User: What surface does this nanobody cover on its target, a DUF960 domain-containing protein from Brevibacillus?

Target sequence: MVERKLFSSDRFVTRGVNEAVPFELQQMLWSILEKRQERGDQLDHLQIFELSAEWVDGEPLQKVLNRQEQPFHEEVFFVDHTENLAIGVTVWIIDSGTYSTALLPEEY

Starting nanobody: QVQLVESGGGLVQAEGSLRLSCLVSGDISPLYILGWYRQAPGKQREFVARISSGDITRYADSVRGRFTISKDNSKKTLYLQMGSLQPEDTAVYYCRLRQANVYWGQGTQVTVSS

In silico complex, binder last:
Amino acid sequence: MVERKLFSSDRFVTRGVNEAVPFELQQMLWSILEKRQERGDQLDHLQIFELSAEWVDGEPLQKVLNRQEQPFHEEVFFVDHTENLAIGVTVWIIDSGTYSTALLPEEY
Amino acid sequence: QVQLVESGGGLVQAEGSLRLSCLVSGDISPLYILGWYRQAPGKQREFVARISSGDITRYADSVRGRFTISKDNSKKTLYLQMGSLQPEDTAVYYCRLRQANVYWGQGTQVTVSS
């Protein structure tokens, strides 16, 4: 039996995420999941991304807190991209089997 | 644990060039930001340049067009190519890695004489 890799199928993004999160940052959220799978992490079907900024040496840096419940995991990433920062936004990425969707929690 | 080791500092005449290196070893996140910072005597440490794991770069206005940041993933080395150096570029230059934690190198002295 061949086990399907989570978050490897068709990817969809809601209008809410498109409006709240710059495109390059959206790509980085998917990249975080890809890198964690390459690292050998066990991923939950629901991935939570809390987006904020941290000021370092007088410059704002995009902070991404990625967490999941089963197994519990929490990891902070600092990413750089060419568009505006996303602050105070939570994005869920849900794997539904044949596709995955990035959405805002209120869109669920 | 992560260790950063800078090299390549030294004395150079104004309008000269210098290349700094920073060797990164240890447990590195797949997503990180590497950068160069500098501190002149009596001044606060200031940002010089940074490069993300995805090769996105950013420069302080004071060095834009004169300095180039780059990295070689296979050698786990960060570089800063410094051109058109001026006396005001004199400082201790620090390599910094930002991932979940922040790591600093010990610094390398760059002195630009007129």

Reply: It covers a patch of strands, the adjoining loops and one side of a helix, where hydrophobic side chains lie beside acidic ones. Every structure here is a prediction, and computation rather than measurement decides whether a change strengthens binding, weakens it or leaves it alone. Numbering runs sequentially along each chain, without an antibody scheme. Each variant is built on and compared with the reference, the best design so far.

User: What happens with I33->M/R50->W/R98->Y, one change in each CDR?

Reply: The combination is expected to hurt. In the reference, binder I33 rests against target L61 and F78, R50 forms salt bridges with target E59 and D80, and R98 pairs with target E54 while lying against F78. The variant cannot be placed reliably, so its contacts are unknown. Removing positive charges facing an acidic surface is a plausible cost, but no single change can be blamed.

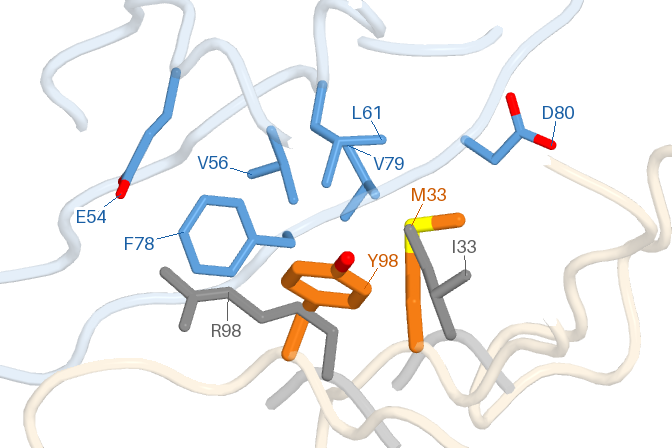
R98->Y and I33->M near target E54, L61 and F78, with old side chains gray, new ones orange and target residues blue. These views use one predicted model apiece and draw its polar contacts as dashes; the description keeps to bonds found in a majority of the models.

User: And R58->H, in CDR2?

Reply: The modelled interaction gets weaker. Binder R58 makes a salt bridge with target E59, and with histidine no dependable binding arrangement emerges. Histidine is shorter and mostly uncharged at neutral pH, so it probably cannot maintain that pairing.

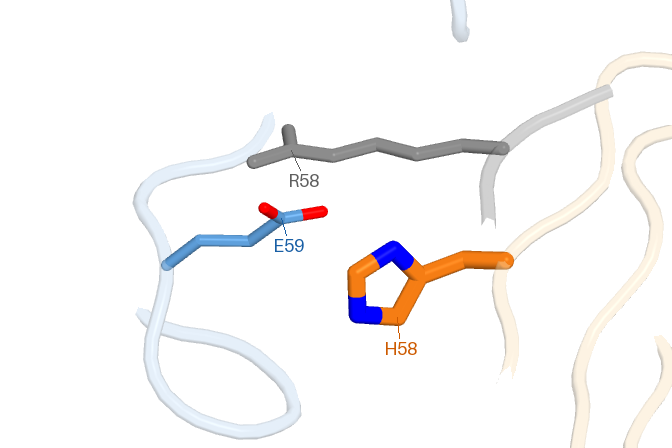
R58->H beside target E59.

User: What about S52->I in the same loop?

Reply: It is predicted to be deleterious. Binder S52 only grazes target D80, and the variant's position on the target is uncertain. A branched hydrocarbon that cannot hydrogen bond may be a poor neighbour for that carboxylate.

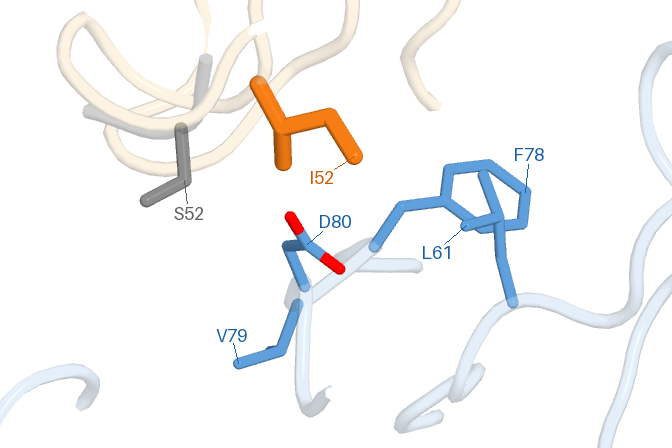
S52->I near target F78, V79 and D80.

User: How does I33->K in CDR1 fare?

Reply: It is expected to hurt. The binder's isoleucine sits against target L61 and F78, whereas the lysine variant has no trustworthy placement. Although acids lie nearby, the immediate partners are hydrophobic, and burying a charge against them is likely costly.

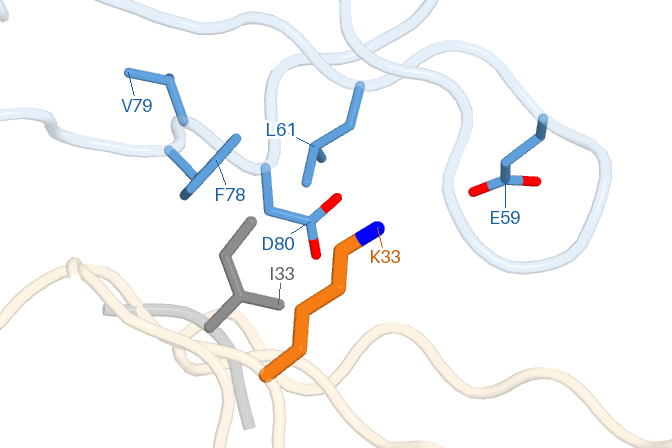
I33->K among target E59, L61, F78 and D80.

User: What does N101->D in CDR3 do?

Reply: This is predicted to be neutral. Neither side chain touches the target consistently, which may be why the new charge is tolerated. Elsewhere, binder L31 picks up target V79 and binder I33 loses touch with F78. The starting design remains the reference.

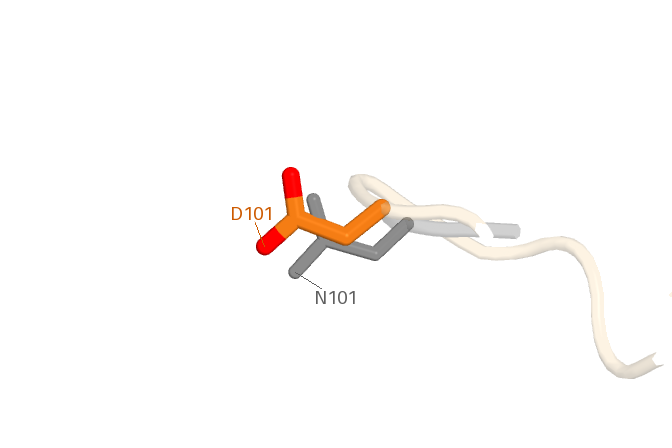
N101->D, with no target residue close enough to be drawn.

User: And R58->K/R98->S/A100->V, across CDR2 and CDR3?

Reply: The modelled interaction gets weaker. The binder's two arginines pair with target E59 and E54, respectively, while A100 just brushes target V76. Lysine keeps the charge with less reach, serine gives up both, and valine adds bulk. With the changes made together and the resulting complex uncertain, their effects cannot be separated.

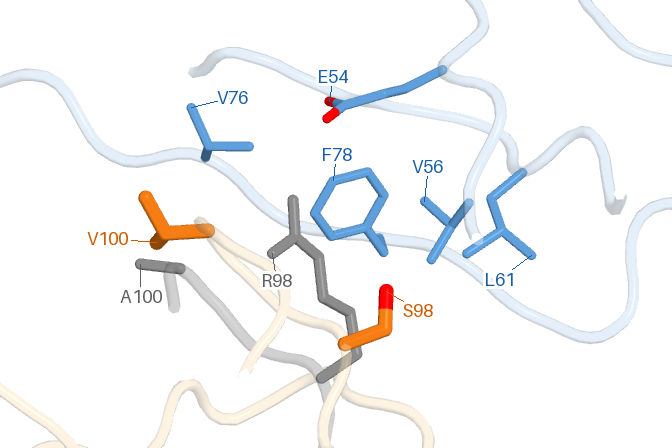
R98->S and A100->V near target E54, V76 and F78.

User: What about I33->G?

Reply: It is predicted to be deleterious, and no convincing complex emerges. Glycine has no side chain to put against target L61 and F78, and it loosens the backbone. Taken with the lysine result, this suggests that binder position 33 needs nonpolar bulk.

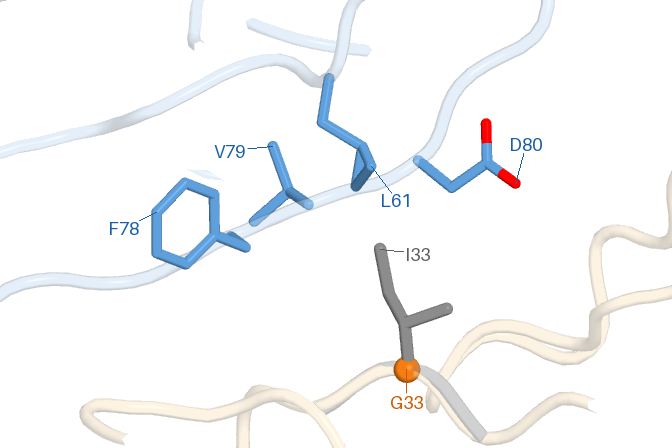
I33->G laid onto the earlier design's pose, near target L61 and F78.

User: And L31->S, also in CDR1?

Reply: That is expected to hurt. Binder L31 nestles against I32 on the target's helix and F77 on a strand. The serine variant's placement is unreliable, but a small polar group would presumably leave this greasy patch poorly covered.

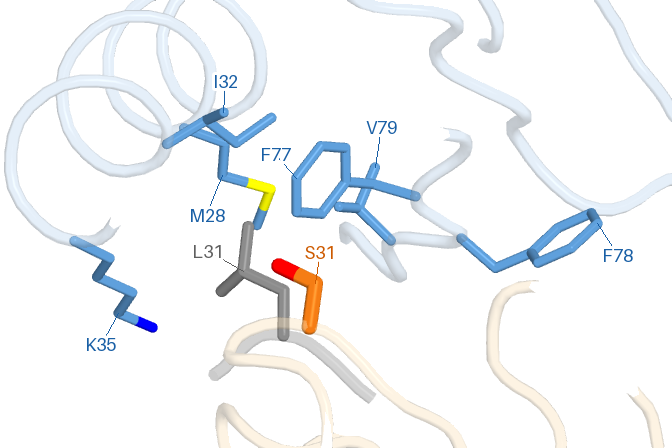
L31->S facing target M28, I32 and F77.

User: How does R98->N fare?

Reply: The modelled interaction gets weaker. Binder R98 offers a charged tip to target E54 and a long stem to F78. Asparagine is short and neutral, so it probably serves neither role, though the prediction is too uncertain to show its contacts.

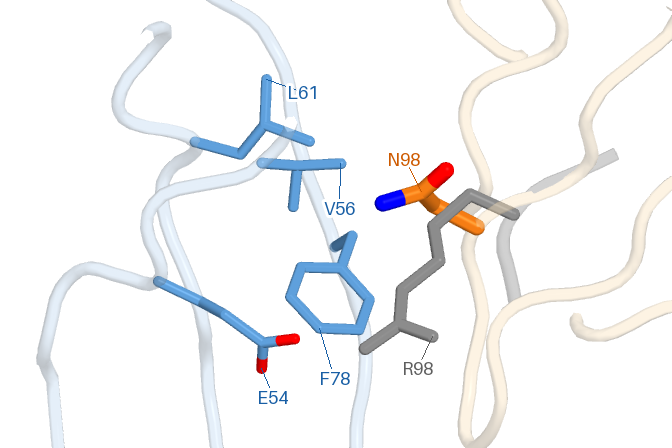
R98->N near target E54 and F78.

User: What does P30->Y in CDR1 do?

Reply: It is predicted to be beneficial. The binder's proline touches only target K35, while tyrosine spreads across S31, I32 and K35 on the target's helix. The broad ring plausibly buries more surface, including the hydrocarbon part of the lysine. This variant becomes the reference.

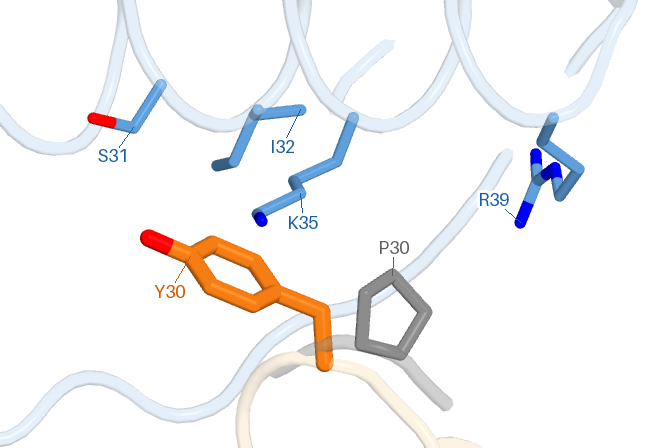
P30->Y against target S31, I32 and K35.

User: And A100->S in CDR3?

Reply: It is expected to help a great deal. Where alanine hardly reaches target V76, serine hydrogen bonds to that residue's backbone. Contacts also appear in CDR1: binder S29 hydrogen bonds to target E75, and binder Y30 and L31 both reach target M28. The hydroxyl may anchor CDR3 to the strand and let the whole nanobody seat more closely. The reference now carries Y30 and S100.

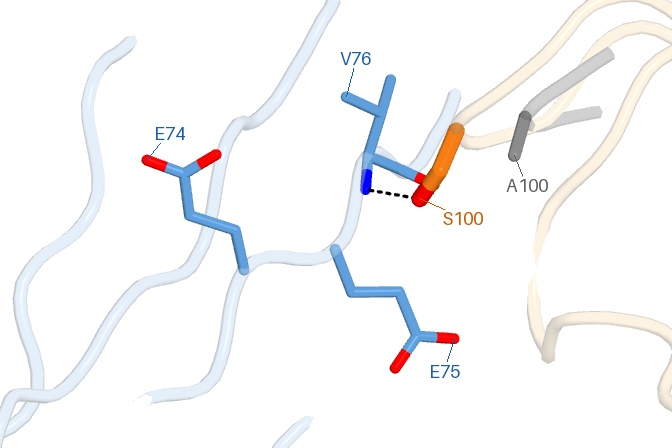
A100->S beside target E74, E75 and V76.

User: What about Y30->I/D55->G/I56->R, in CDR1 and CDR2?

Reply: The modelled interaction gets much weaker. At binder position 30, isoleucine keeps target K35 and F77 but trades M28, S31 and I32 for R36 and R39. Position 55 makes no lasting contact either way. At binder position 56, isoleucine's contact with target D80 gives way to arginine's salt bridge with E24, hydrogen bond to the D80 backbone, and packing against H81 and T82.

Binder L31 also loses its backbone hydrogen bond with target F78. A displaced CDR1 may outweigh the new polar contacts, though no change is isolated here.

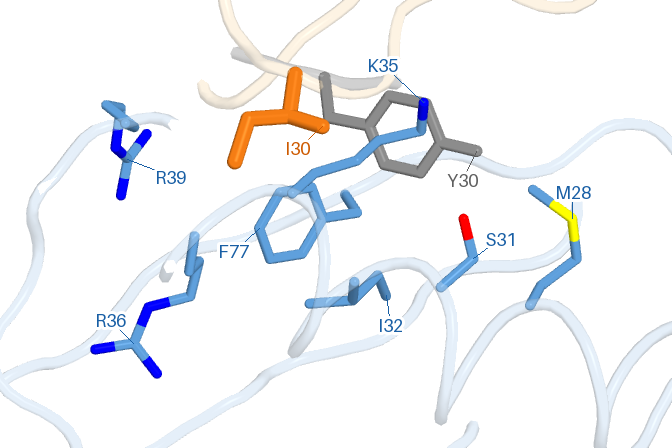
Y30->I near target M28, S31, I32, K35, R36 and R39.

User: And I56->H by itself?

Reply: It is predicted to be neutral. Binder I56 leans on target D80; histidine keeps that contact, adds a hydrogen bond to it and touches H81. The new bond may only repay the cost of pulling polar groups away from water. The reference keeps isoleucine.

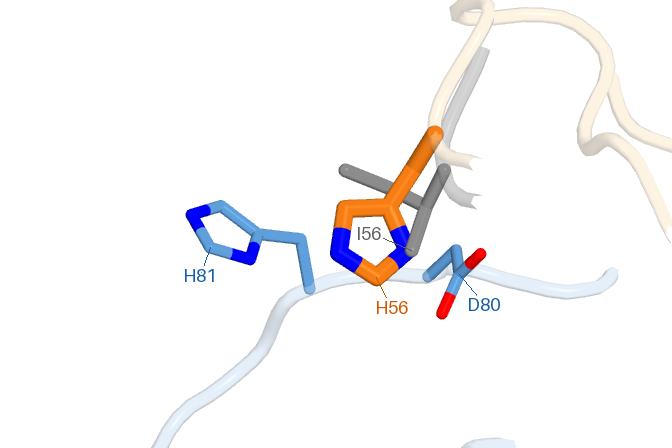
I56->H beside target D80 and H81.

User: What about I56->N?

Reply: The modelled interaction stays about the same. Asparagine lies against target D80 as isoleucine does, and also hydrogen bonds to it. Binder position 56 thus seems tolerant of both nonpolar and neutral polar side chains. The reference is unchanged.

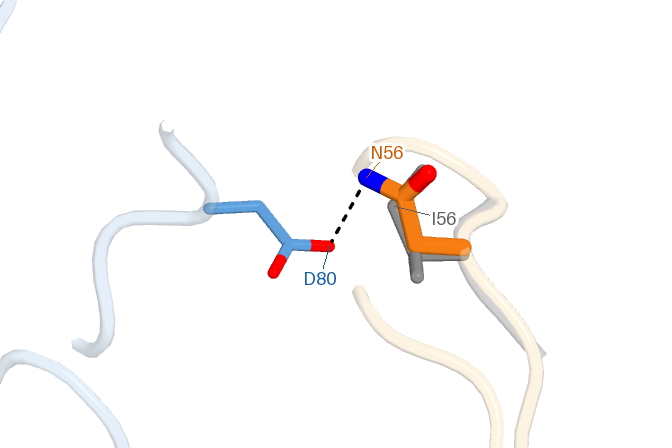
I56->N beside target D80.

User: How does S52->H/G54->S/V102->S, in CDR2 and CDR3, fare?

Reply: Together they are expected to help. In the current reference, binder S52 hydrogen bonds to target D80. Histidine instead bonds to the backbone of target F78 and rests against F78 and D80. Binder position 54 loses its backbone hydrogen bond to D80, and position 102 has no steady contact before or after.

Elsewhere, binder I33 and R98 gain contact with target V56, and binder R58 adds a salt bridge with D80. R98 leaves target E54 and F78, and moves away from the like charge of target K63. Histidine can both pack and hydrogen bond, unlike the earlier isoleucine, which makes it a plausible contributor, but the credit belongs to the set. All three changes enter the reference.

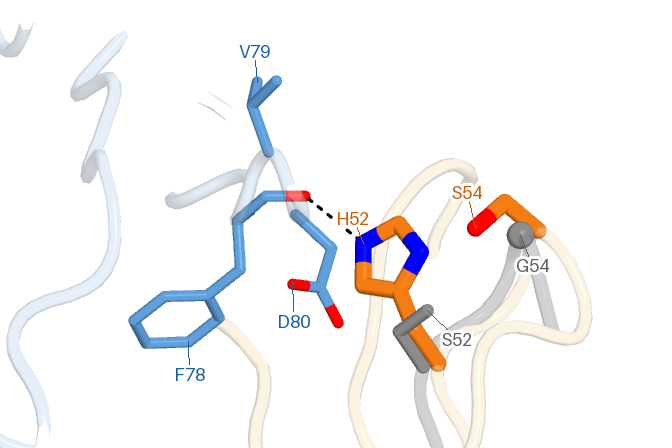
S52->H and G54->S near target F78, V79 and D80.

User: And Y30->F/L31->E/R98->Y?

Reply: This is predicted to be strongly deleterious. Binder F30 keeps target I32, K35 and F77 but exchanges M28 and S31 for R36 and R39. Binder E31 pairs with K35 and still touches F77, but gives up leucine's contacts with M28 and I32 and the backbone bond with F78. Binder Y98 still touches target V56, reaches F78 and hydrogen bonds to E54, but lacks arginine's salt bridge with D57.

Binder I33 and R50 also lose target V56, and H52 loses its bond to F78. Putting an acid on a hydrophobic patch and removing a positive charge are both likely costs, in unknown proportion.

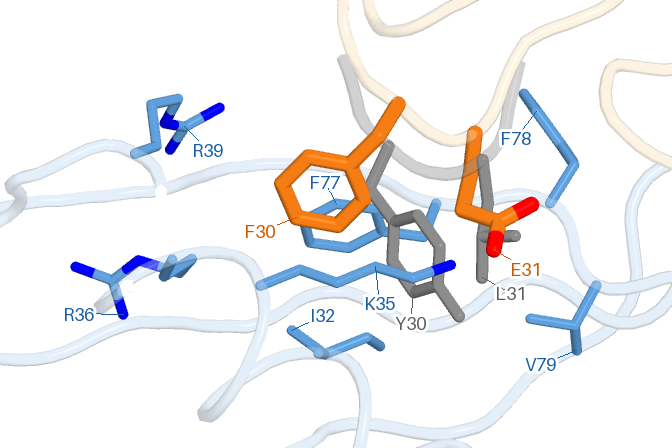
Y30->F and L31->E near target I32, K35, R36, R39 and F77.

User: What does R98->S do alone?

Reply: It is expected to hurt badly. Binder R98 lies along target V56 and pairs with D57, whereas serine merely skims F78. As with asparagine earlier, losing both length and charge is the likely reason.

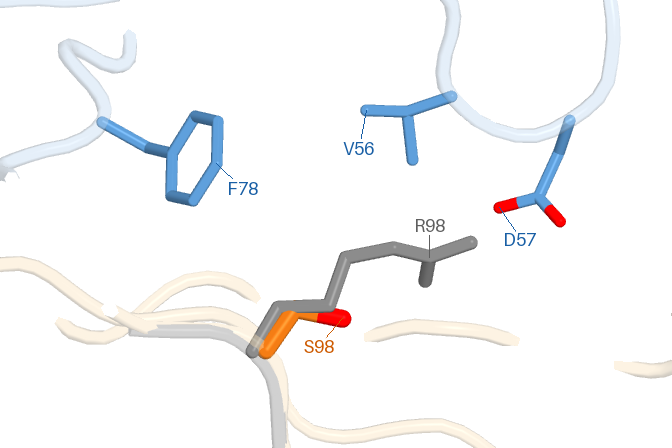
R98->S near target V56, D57 and F78.

User: And R58->L?

Reply: The modelled interaction gets weaker. Binder R58 forms salt bridges with target E59 and D80, while leucine makes only glancing contact with D57 and E59. Binder R50 loses its salt bridge with E59 too, suggesting that the arginines work as a network. The reference keeps R58.

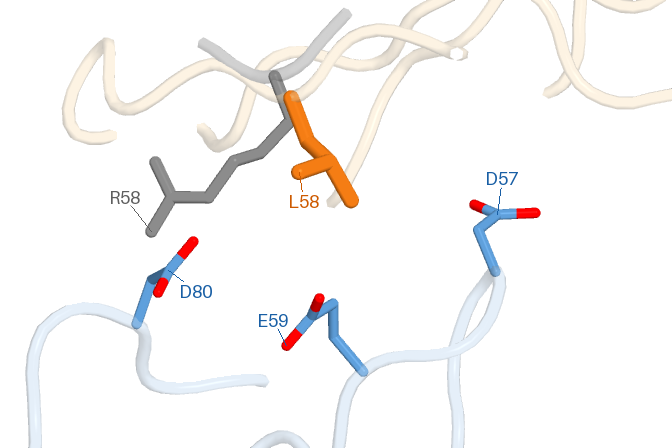
R58->L near target D57, E59 and D80.

User: Which design is best overall, and what does this target want from a binder?

Reply: The best carries P30->Y/S52->H/G54->S/A100->S/V102->S. Its interface is confidently modelled, and it is predicted to bind far better than the starting nanobody.

Final sequence: QVQLVESGGGLVQAEGSLRLSCLVSGDISYLYILGWYRQAPGKQREFVARIHSSDITRYADSVRGRFTISKDNSKKTLYLQMGSLQPEDTAVYYCRLRQSNSYWGQGTQVTVSS

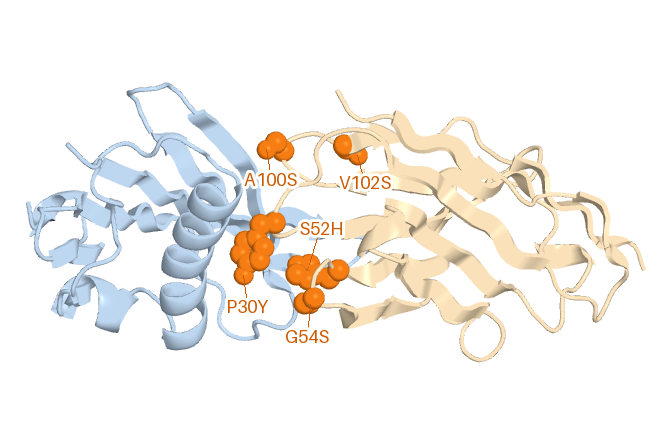
The whole final complex, with the target pale blue, the binder pale orange and side chains that differ from the start as orange spheres.

The predictions favor hydrophobic cover from CDR1: tyrosine at binder position 30 and leucine at 31 over target M28, I32 and F77, and isoleucine at 33 against V56 and F78. They favor arginines at binder positions 58 and 98, facing target E59, D80 and D57. Binder R50 joins that charged network, though it is never changed alone, and framework Y37 and F47 flank target D57.

They also favor hydrogen bonds to the target's strand backbone, most clearly from binder S100 to V76, and more tentatively from H52 to F78. Binder position 56 accepts isoleucine, histidine or asparagine, and 101 accepts aspartate. The predictions argue against small or charged residues at binder positions 31 and 33, isoleucine at 52, and shorter, neutral replacements for R58 or R98.